# Substitution rounds on an antibody Fv against a bacterial PTS EIIB type-2 domain

Target, PTS EIIB type-2 domain-containing protein from Bacillota: MKIACVCAMGLGSSLILRMTVETALKQLHMKDVEVEVVDTSTARGSQADIIVSSHSFCEQLSDMGVAMIEVVNYTDANYIKEQLQKILFAQ

Starting binder, an antibody Fv with heavy and light variable domains, each numbered sequentially from its first residue: VH: QVQLQQSGAEVKKPGESLKISCKGSGYSFTSYFIGWVRQMPGKGLEWMGIIAPDVGETRYSPSFQGQVTISADKSISTAYMQWSSLKASDTAMYYCARIELYGGGGSPPQVDWVFDIWGQGTMVTVSS VL: DIQMTQSPSTLSASVGDRVTITCRASQSDSISVAWYQQKPGKAPKLLIYQASTLQSGVPSRFSGSESGTEFTLTISSLQPDDFATYYCQQTTKHPLTFGQGTKLEIK

In silico complex, binder last:
Amino acid sequence: MKIACVCAMGLGSSLILRMTVETALKQLHMKDVEVEVVDTSTARGSQADIIVSSHSFCEQLSDMGVAMIEVVNYTDANYIKEQLQKILFAQ
Amino acid sequence: QVQLQQSGAEVKKPGESLKISCKGSGYSFTSYFIGWVRQMPGKGLEWMGIIAPDVGETRYSPSFQGQVTISADKSISTAYMQWSSLKASDTAMYYCARIELYGGGGSPPQVDWVFDIWGQGTMVTVSS
Amino acid sequence: DIQMTQSPSTLSASVGDRVTITCRASQSDSISVAWYQQKPGKAPKLLIYQASTLQSGVPSRFSGSESGTEFTLTISSLQPDDFATYYCQQTTKHPLTFGQGTKLEIK
Repeated sequence: MKIACVCAMGLGSSLILRMTVETALKQLHMKDVEVEVVDTSTARGSQADIIVSSHSFCEQLSDMGVAMIEVVNYTDANYIKEQLQKILFAQ
Repeated sequence: QVQLQQSGAEVKKPGESLKISCKGSGYSFTSYFIGWVRQMPGKGLEWMGIIAPDVGETRYSPSFQGQVTISADKSISTAYMQWSSLKASDTAMYYCARIELYGGGGSPPQVDWVFDIWGQGTMVTVSS
Repeated sequence: DIQMTQSPSTLSASVGDRVTITCRASQSDSISVAWYQQKPGKAPKLLIYQASTLQSGVPSRFSGSESGTEFTLTISSLQPDDFATYYCQQTTKHPLTFGQGTKLEIK
């Protein structure tokens, strides 16, 4: 499974978002998951199964047909954990 | 030590309600999903449904949708299965099991739901 | 729904024998399988997950493999403790489904 954190390149917030996603995955004991940080153009070619990003980037990528987690607080691992659980149960 | 402790055996009459419990200990309860499995006397295993205790989301097997209610109280690390009106055909052993997730791929995203730790079972007998 | 068909339904064998239990999926797309052991009056115990990965604490005489829609559980040298009923389960597509079971008996 691949999760793409979509951020503007070179921002410290991209590392924070990746760490937060990795924390949520650890709290779920979810294995065999790759997490990467990409920009919007790279995200379209990344074959990501789930996109984690801001409202604006999620909206920009909405035509991909990929499950999305829209994040306001980039440090909120519990929120990301809850959204992951909801996505997994919706399937 | 990781354990799932289920409530004791039940003897009931048709039409009565029942709620059985599955208490997790020795691990972070909200970090794992809980599945329920039925085993009718002398028969095989049947998956009934799954709950995410942290958020309360459930998914039922089509065979059991609307037949039982799965719930959890994360404050006491406990999952439940509940019948509003038991039938004689509900006579079975009921197991809860902890689920470890392994990530797959796809759209929608896929995972493997592996039942790694099982409770001891609750025997439910429903007879006139 | 993906059906899991186990064979044989009953298997008689002696201590030291190599035994193989087969589980066939009704569909081939991107599924995985777990194997469980159940002794009379006991809960199932996980043996193998992701078709071939051995659960911690399970003896190395147990192994799993897959080829297309066929999944196999192999016990390389049967021990007295291995006489039980074995279930496969497809673990990927909802609804999750079990095989009907294979009872492994002393010859």

Everything below, structures and outcomes alike, is computed; no assay has tested whether any of these designs binds.

1. Q: The starting design is the current lead. Its heavy Pro109, in CDR-H3, packs on target Ile50, Ala67, Ile87 and Gln91. What does heavy Pro109 to Leu do?

A: The substitution is predicted to be helpful, and it becomes the current lead. Leu109 packs on target Asp49, Ile50 and Gln91, and its backbone now hydrogen-bonds to Gln91. It gives up Ala67 and Ile87, while heavy Phe33 picks up target Leu88. A likely reason is that leucine stays greasy enough for Ile50 yet, unlike proline, has a backbone NH free to hydrogen-bond.

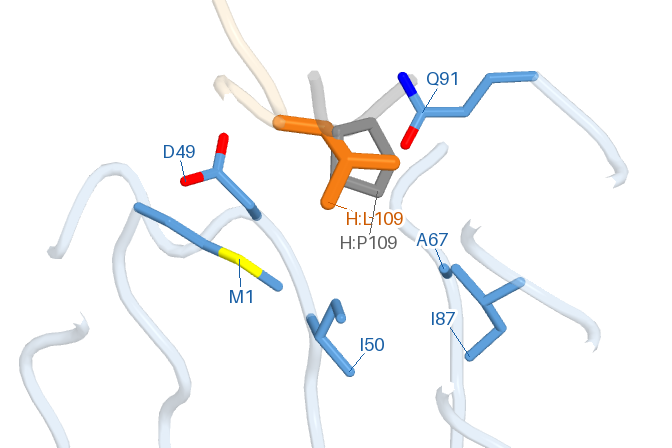
Close-up of heavy Pro109 to Leu, with the old side chain in gray, the new one in orange and target residues Met1, Asp49, Ile50, Ala67, Ile87 and Gln91 in blue. Throughout, dashed lines are the polar contacts of just the one model drawn; the discussion ignores those that don't recur across predictions.

2. Q: Light His94, in CDR-L3, has no steady contact with the target. What does light His94 to Phe do?

A: It is predicted to be harmful, so His94 stays. Phe94 does gain a contact, packing on target Gln91. Meanwhile heavy Asp54 loses its hydrogen bond to target Gln85, heavy Val55 its packing on Gln85, and heavy Glu57 its packing on Lys86. Perhaps the bulky ring disturbs the heavy chain's fit more than its own contact repays.

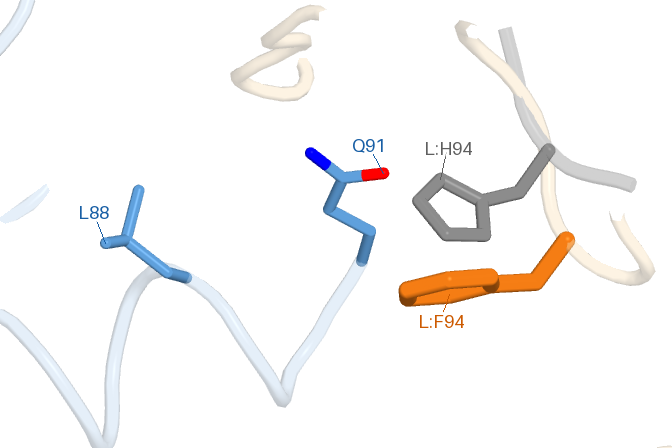
Close-up of light His94 to Phe, with target residues Leu88 and Gln91.

3. Q: Heavy Ala52, in CDR-H2, packs on target Phe89. What does heavy Ala52 to Ser do?

A: This one, too, is predicted to be harmful, and alanine is kept. Ser52 still packs on Phe89 and adds a hydrogen bond to target Gln85, though heavy Arg59 stops packing on Gln91. The extra hydrogen bond does not rescue the design. One plausible reason is that a polar group is poorly suited to a spot pressed against an aromatic ring.

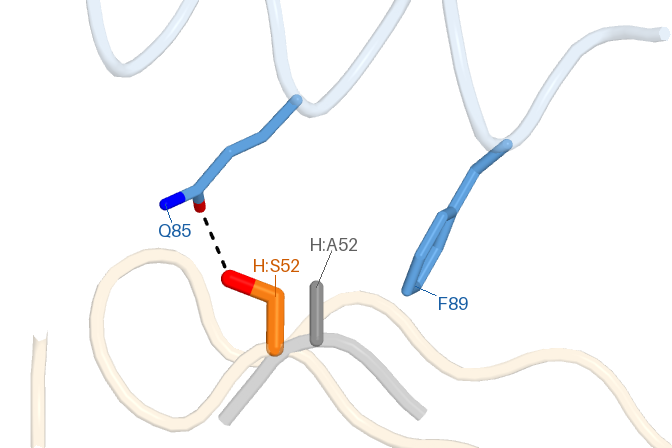
Close-up of heavy Ala52 to Ser, with target residues Gln85 and Phe89.

4. Q: Heavy Arg59, in CDR-H2, packs on target Phe89 and Gln91 and hydrogen-bonds to the backbone of Gln91. Heavy Tyr102, in CDR-H3, packs on target Lys31. What do heavy Arg59 to Leu and heavy Tyr102 to Arg do together?

A: The pair is predicted to be harmless, with no real gain, and is not carried forward. Leu59 keeps the packing but loses the hydrogen bond. Arg102 still packs on Lys31, now with one positive charge near another, which should be unfavorable. Neither change can be judged alone, since one could be offsetting the other.

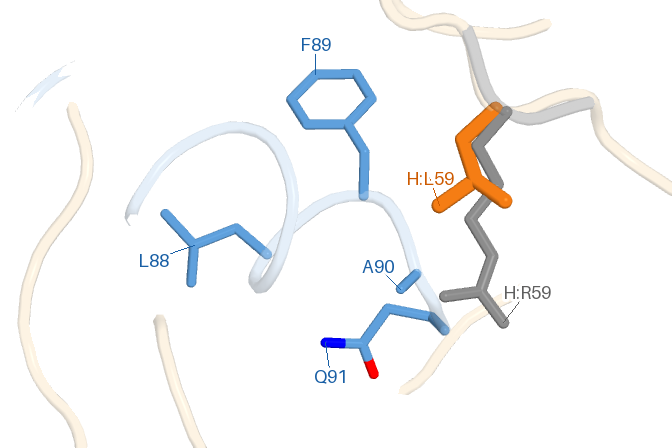
Close-up of heavy Arg59 to Leu, with target residues Leu88, Phe89, Ala90 and Gln91.

5. Q: Heavy Phe33, in CDR-H1, packs on target Gln85, Leu88 and Phe89. What does heavy Phe33 to Leu do?

A: Here the prediction is strongly harmful, and phenylalanine stays. The model finds no placement of the altered binder that it trusts, so new contacts cannot be read. Leucine is also greasy, so the likely loss is the broad aromatic ring that lies against Phe89 and its neighbors.

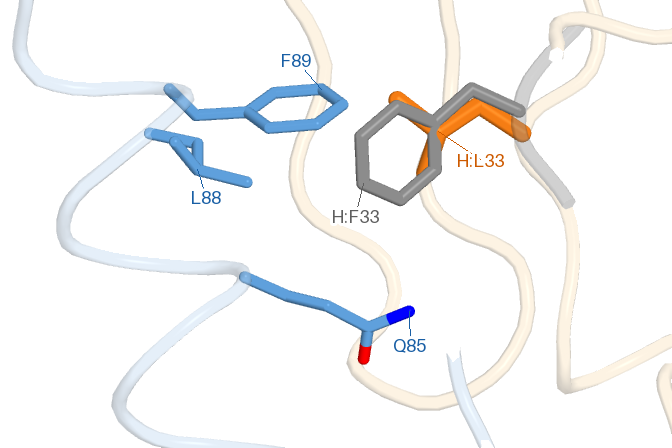
Close-up of heavy Phe33 to Leu, with target residues Gln85, Leu88 and Phe89.

6. Q: At the same position, what does heavy Phe33 to Tyr do when combined with heavy Gly103 to Leu in CDR-H3, where Gly103 makes backbone hydrogen bonds to target Met1 and Lys31?

A: Together they are predicted to be harmless, and the current lead is unchanged. The binder shifts on the target. Tyr33 hydrogen-bonds to the backbone of target Leu28 and packs on Leu28 and His29, while Leu103 trades its backbone hydrogen bonds for packing on Met1 and Met30. Heavy Glu57 gains a salt bridge with Lys81, but heavy Ser31 loses its hydrogen bond to Gln27. These gains and losses may roughly cancel; the separate effects remain unknown.

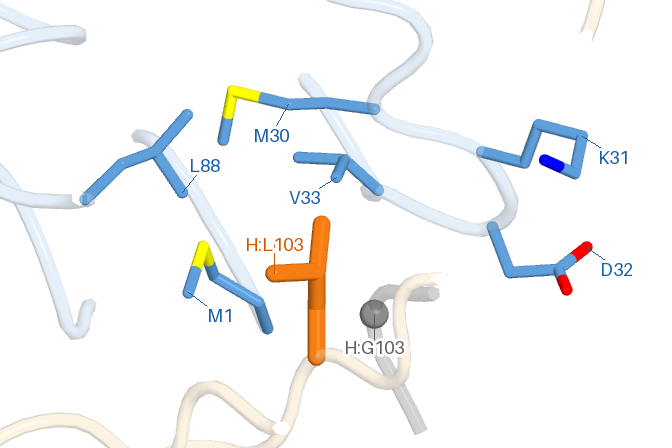
Close-up of heavy Gly103 to Leu, with target residues Met1, Met30, Lys31, Asp32, Val33 and Leu88.

7. Q: Heavy Thr58, in CDR-H2, touches target Phe89 only lightly, and heavy Gly103 still makes its backbone hydrogen bonds to Met1 and Lys31. What do heavy Thr58 to Gly and heavy Gly103 to Tyr do together?

A: They are predicted to be strongly harmful, and both are dropped. No dependable binding arrangement emerges, so there are no new contacts to compare. A large tyrosine may crowd a place where glycine sits close to the target, but glycine at 58 could equally be to blame.

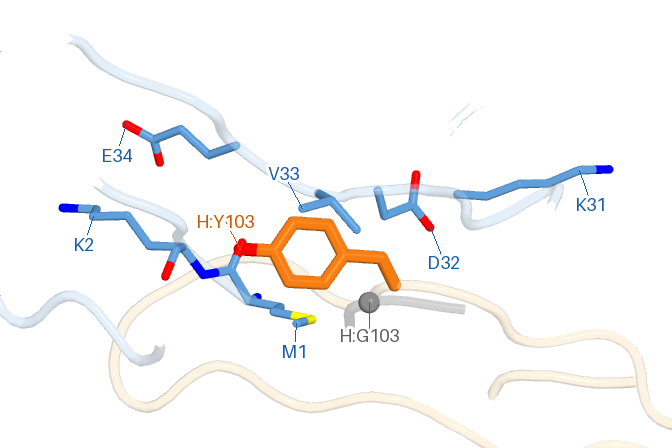
Close-up of heavy Gly103 to Tyr, the variant laid onto the earlier design's pose, with target residues Met1, Lys2, Lys31, Asp32, Val33 and Glu34.

8. Q: What do heavy Ala52 to Ile and heavy Thr58 to Val, both in CDR-H2 and both facing target Phe89, do together?

A: The result is predicted to be strongly harmful, and the current lead stands. Once more the modelled complex is too uncertain to give contacts. Both new side chains are greasy, so polarity is not the obvious problem; the added size of isoleucine at 52 may be. The pairing leaves the share of each substitution open.

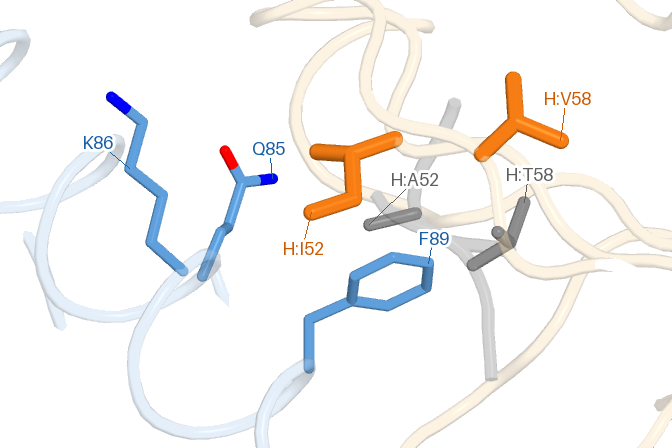
Close-up of heavy Ala52 to Ile and heavy Thr58 to Val, with target residues Gln85, Lys86 and Phe89.

9. Q: Heavy Ser31, in CDR-H1, hydrogen-bonds to the backbone of target Gln27. What does heavy Ser31 to Gln do?

A: Glutamine is predicted to be strongly harmful here, and serine is retained. The model cannot place this variant reliably. Since glutamine can also hydrogen-bond, its greater length is the likelier difficulty.

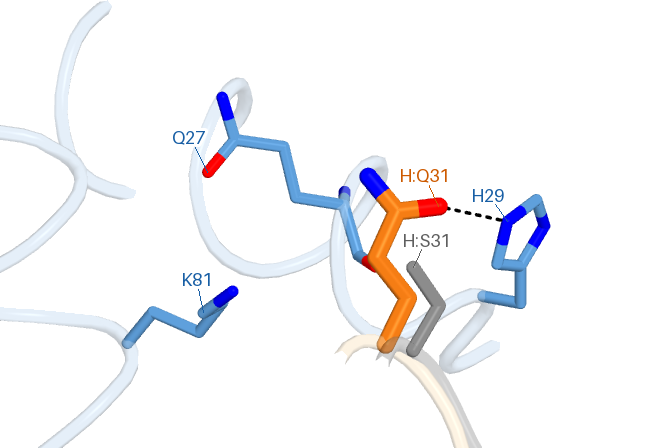
Close-up of heavy Ser31 to Gln, with target residues Gln27, His29 and Lys81.

10. Q: What does heavy Ala52 to Phe do, putting an aromatic ring where alanine packs on target Phe89?

A: A strongly harmful effect is predicted, and alanine remains. There is again no trustworthy pose. Two aromatic rings can pack well in principle, so the inference is that this spot lacks room for a second one.

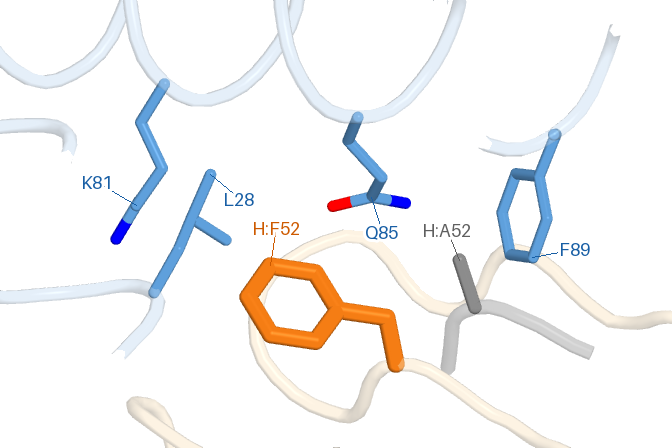
Close-up of heavy Ala52 to Phe, with target residues Leu28, Lys81, Gln85 and Phe89.

11. Q: Heavy Glu57, in CDR-H2, packs on target Lys86 and Phe89. What does heavy Glu57 to Leu do?

A: It is predicted to be helpful, and Leu57 joins Leu109 in the current lead. The new side chain packs on the same two residues, although heavy Gly103 loses its backbone hydrogen bond to Met1. Probably an uncharged, greasy side chain simply suits Phe89 better than a charged one.

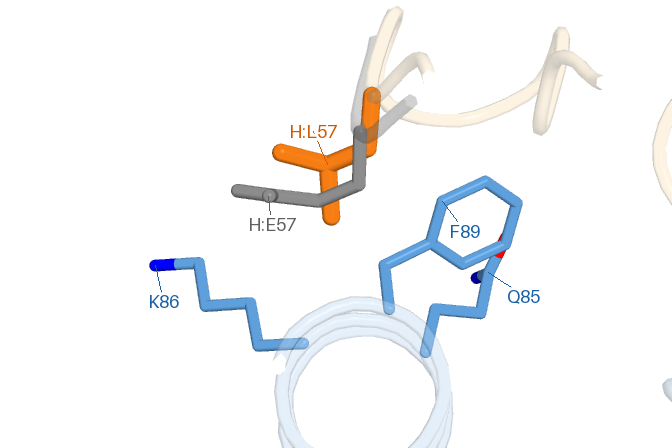
Close-up of heavy Glu57 to Leu, with target residues Gln85, Lys86 and Phe89.

12. Q: Heavy Val55 packs on target Glu82 and Gln85, and its CDR-H2 neighbor Leu57 on Lys86 and Phe89. What do heavy Val55 to Asn and heavy Leu57 to Gln do together?

A: The pair is predicted to be strongly harmful, and neither is kept. Asn55 replaces packing with a hydrogen bond to Gln85; Gln57 holds Phe89 but loses Lys86. Heavy Ser31 also loses its hydrogen bond to Gln27. Exchanging two greasy side chains for polar ones probably costs more than one hydrogen bond returns, though the blame cannot be divided.

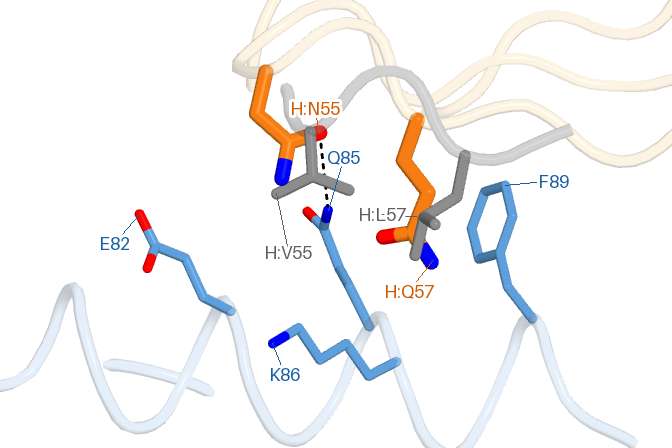
Close-up of heavy Leu57 to Gln and heavy Val55 to Asn, with target residues Glu82, Gln85, Lys86 and Phe89.

13. Q: What does heavy Ala52 to Trp do, with the largest side chain of all at the alanine facing Phe89?

A: Tryptophan is predicted to be strongly harmful, so the current lead keeps alanine. The model offers no pose worth reading. Excess bulk is the natural inference.

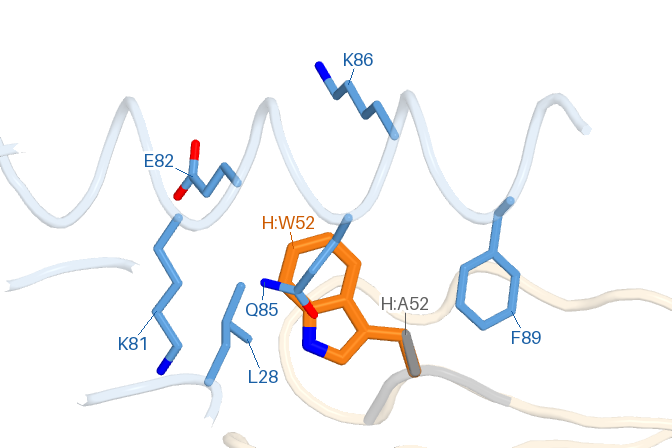
Close-up of heavy Ala52 to Trp, the variant laid onto the earlier design's pose, with target residues Leu28, Lys81, Glu82, Gln85, Lys86 and Phe89.

14. Q: Heavy Ile50, at the start of CDR-H2, packs on target Phe89. What does heavy Ile50 to Phe do?

A: This is predicted to be strongly harmful, and isoleucine stays. The binder lands in a different pose, where Phe50 packs on target Met19 and no longer touches Phe89. The larger ring may not fit at the original site.

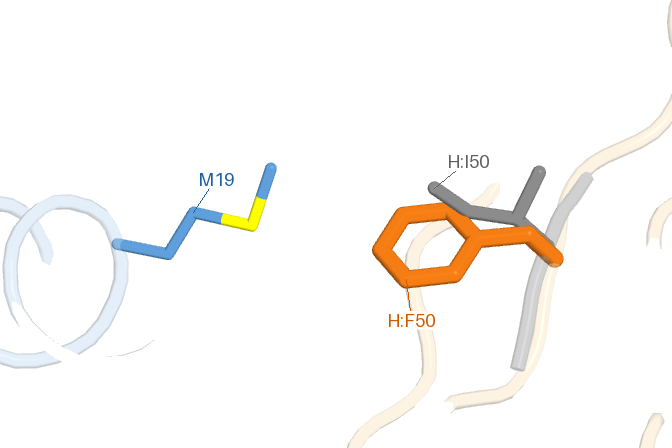
Close-up of heavy Ile50 to Phe, the old binder laid onto the new pose, with target residue Met19.

15. Q: In the current lead, heavy Leu109 packs on target Met1, Asp49 and Ile50, and its backbone hydrogen-bonds to Gln91. What does heavy Leu109 to Tyr do?

A: It is predicted to be harmless but no improvement, so leucine stays. Tyr109 packs on Asp49, Ile50, Ala67, Ile87 and Gln91 and adds hydrogen bonds to Asp49 and Ala67. Light Gln50 loses its hydrogen bond to Asp32. The contacts do not explain why so many additions bring no predicted benefit.

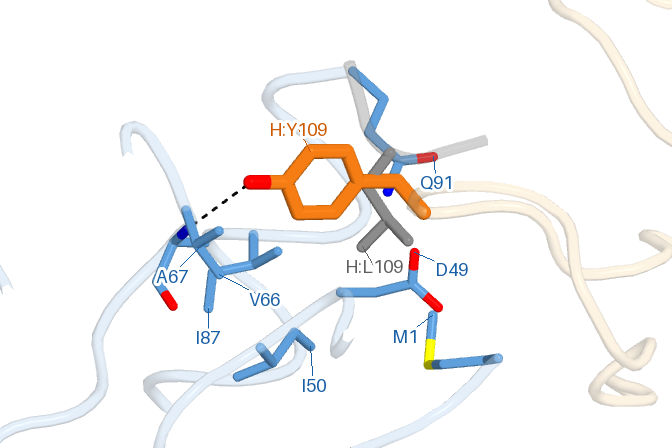
Close-up of heavy Leu109 to Tyr, with target residues Met1, Asp49, Ile50, Val66, Ala67, Ile87 and Gln91.

16. Q: Heavy Asp54, in CDR-H2, forms a salt bridge with target Lys81 and hydrogen-bonds to Gln85. Heavy Gln110, in CDR-H3, has no steady target contact. What do heavy Asp54 to Asn and heavy Gln110 to Arg do together?

A: The two are predicted to be helpful, and both enter the current lead. Asn54 loses the salt bridge but keeps the hydrogen bond to Gln85; Arg110 makes no steady contact. Nearby, heavy Thr30 and Ser31 both gain hydrogen bonds to Lys81. Losing a negative charge near target Glu82 may help, but the contributions of the two substitutions are not separated.

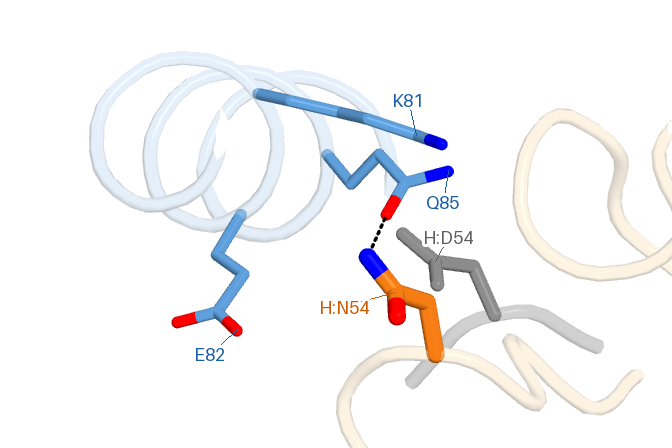
Close-up of heavy Asp54 to Asn, with target residues Lys81, Glu82 and Gln85.

The best design overall is the lead after round 16, carrying heavy Leu109, Leu57, Asn54 and Arg110. It is predicted to be far better than the start, with a confidently modelled interface: VH: QVQLQQSGAEVKKPGESLKISCKGSGYSFTSYFIGWVRQMPGKGLEWMGIIAPNVGLTRYSPSFQGQVTISADKSISTAYMQWSSLKASDTAMYYCARIELYGGGGSPLRVDWVFDIWGQGTMVTVSS VL: DIQMTQSPSTLSASVGDRVTITCRASQSDSISVAWYQQKPGKAPKLLIYQASTLQSGVPSRFSGSESGTEFTLTISSLQPDDFATYYCQQTTKHPLTFGQGTKLEIK

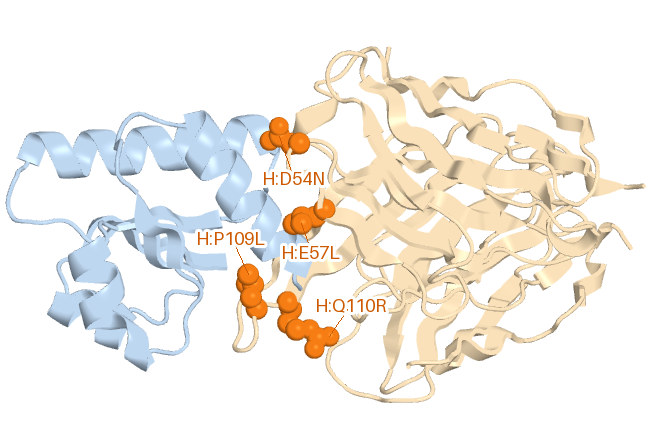
The whole final complex, with the target in pale blue, the binder in pale orange and the side chains that differ from the start as orange spheres.

What this target wants from a binder

The predictions favor a heavy chain built around target Phe89, near the end of the final helix. Position 33 needs an aromatic ring: leucine fails, while tyrosine is tolerated alongside a second change. Position 50 favors isoleucine over phenylalanine. Position 52 favors alanine; serine is worse, and every larger side chain tried is much worse, though isoleucine was tried only in a pair. Position 57 favors leucine over glutamate, and the paired loss of Val55 and Leu57 warns against making this patch polar.

Along the rim, small polar side chains do well. Ser31 reaches Gln27 and Lys81, and lengthening it to glutamine is strongly disfavored. Asn54 holds Gln85 and appears in the best design, though its own share of the benefit is unproven. In CDR-H3, position 109 favors leucine over proline beside Ile50 and Gln91, with tyrosine about equal to leucine.

Three things are best avoided: bulk at position 52, polar replacements where side chains lie against Phe89, and the assumption that an added contact means a better design. Light Phe94 and heavy Ser52 each gain a contact and are still predicted to be worse.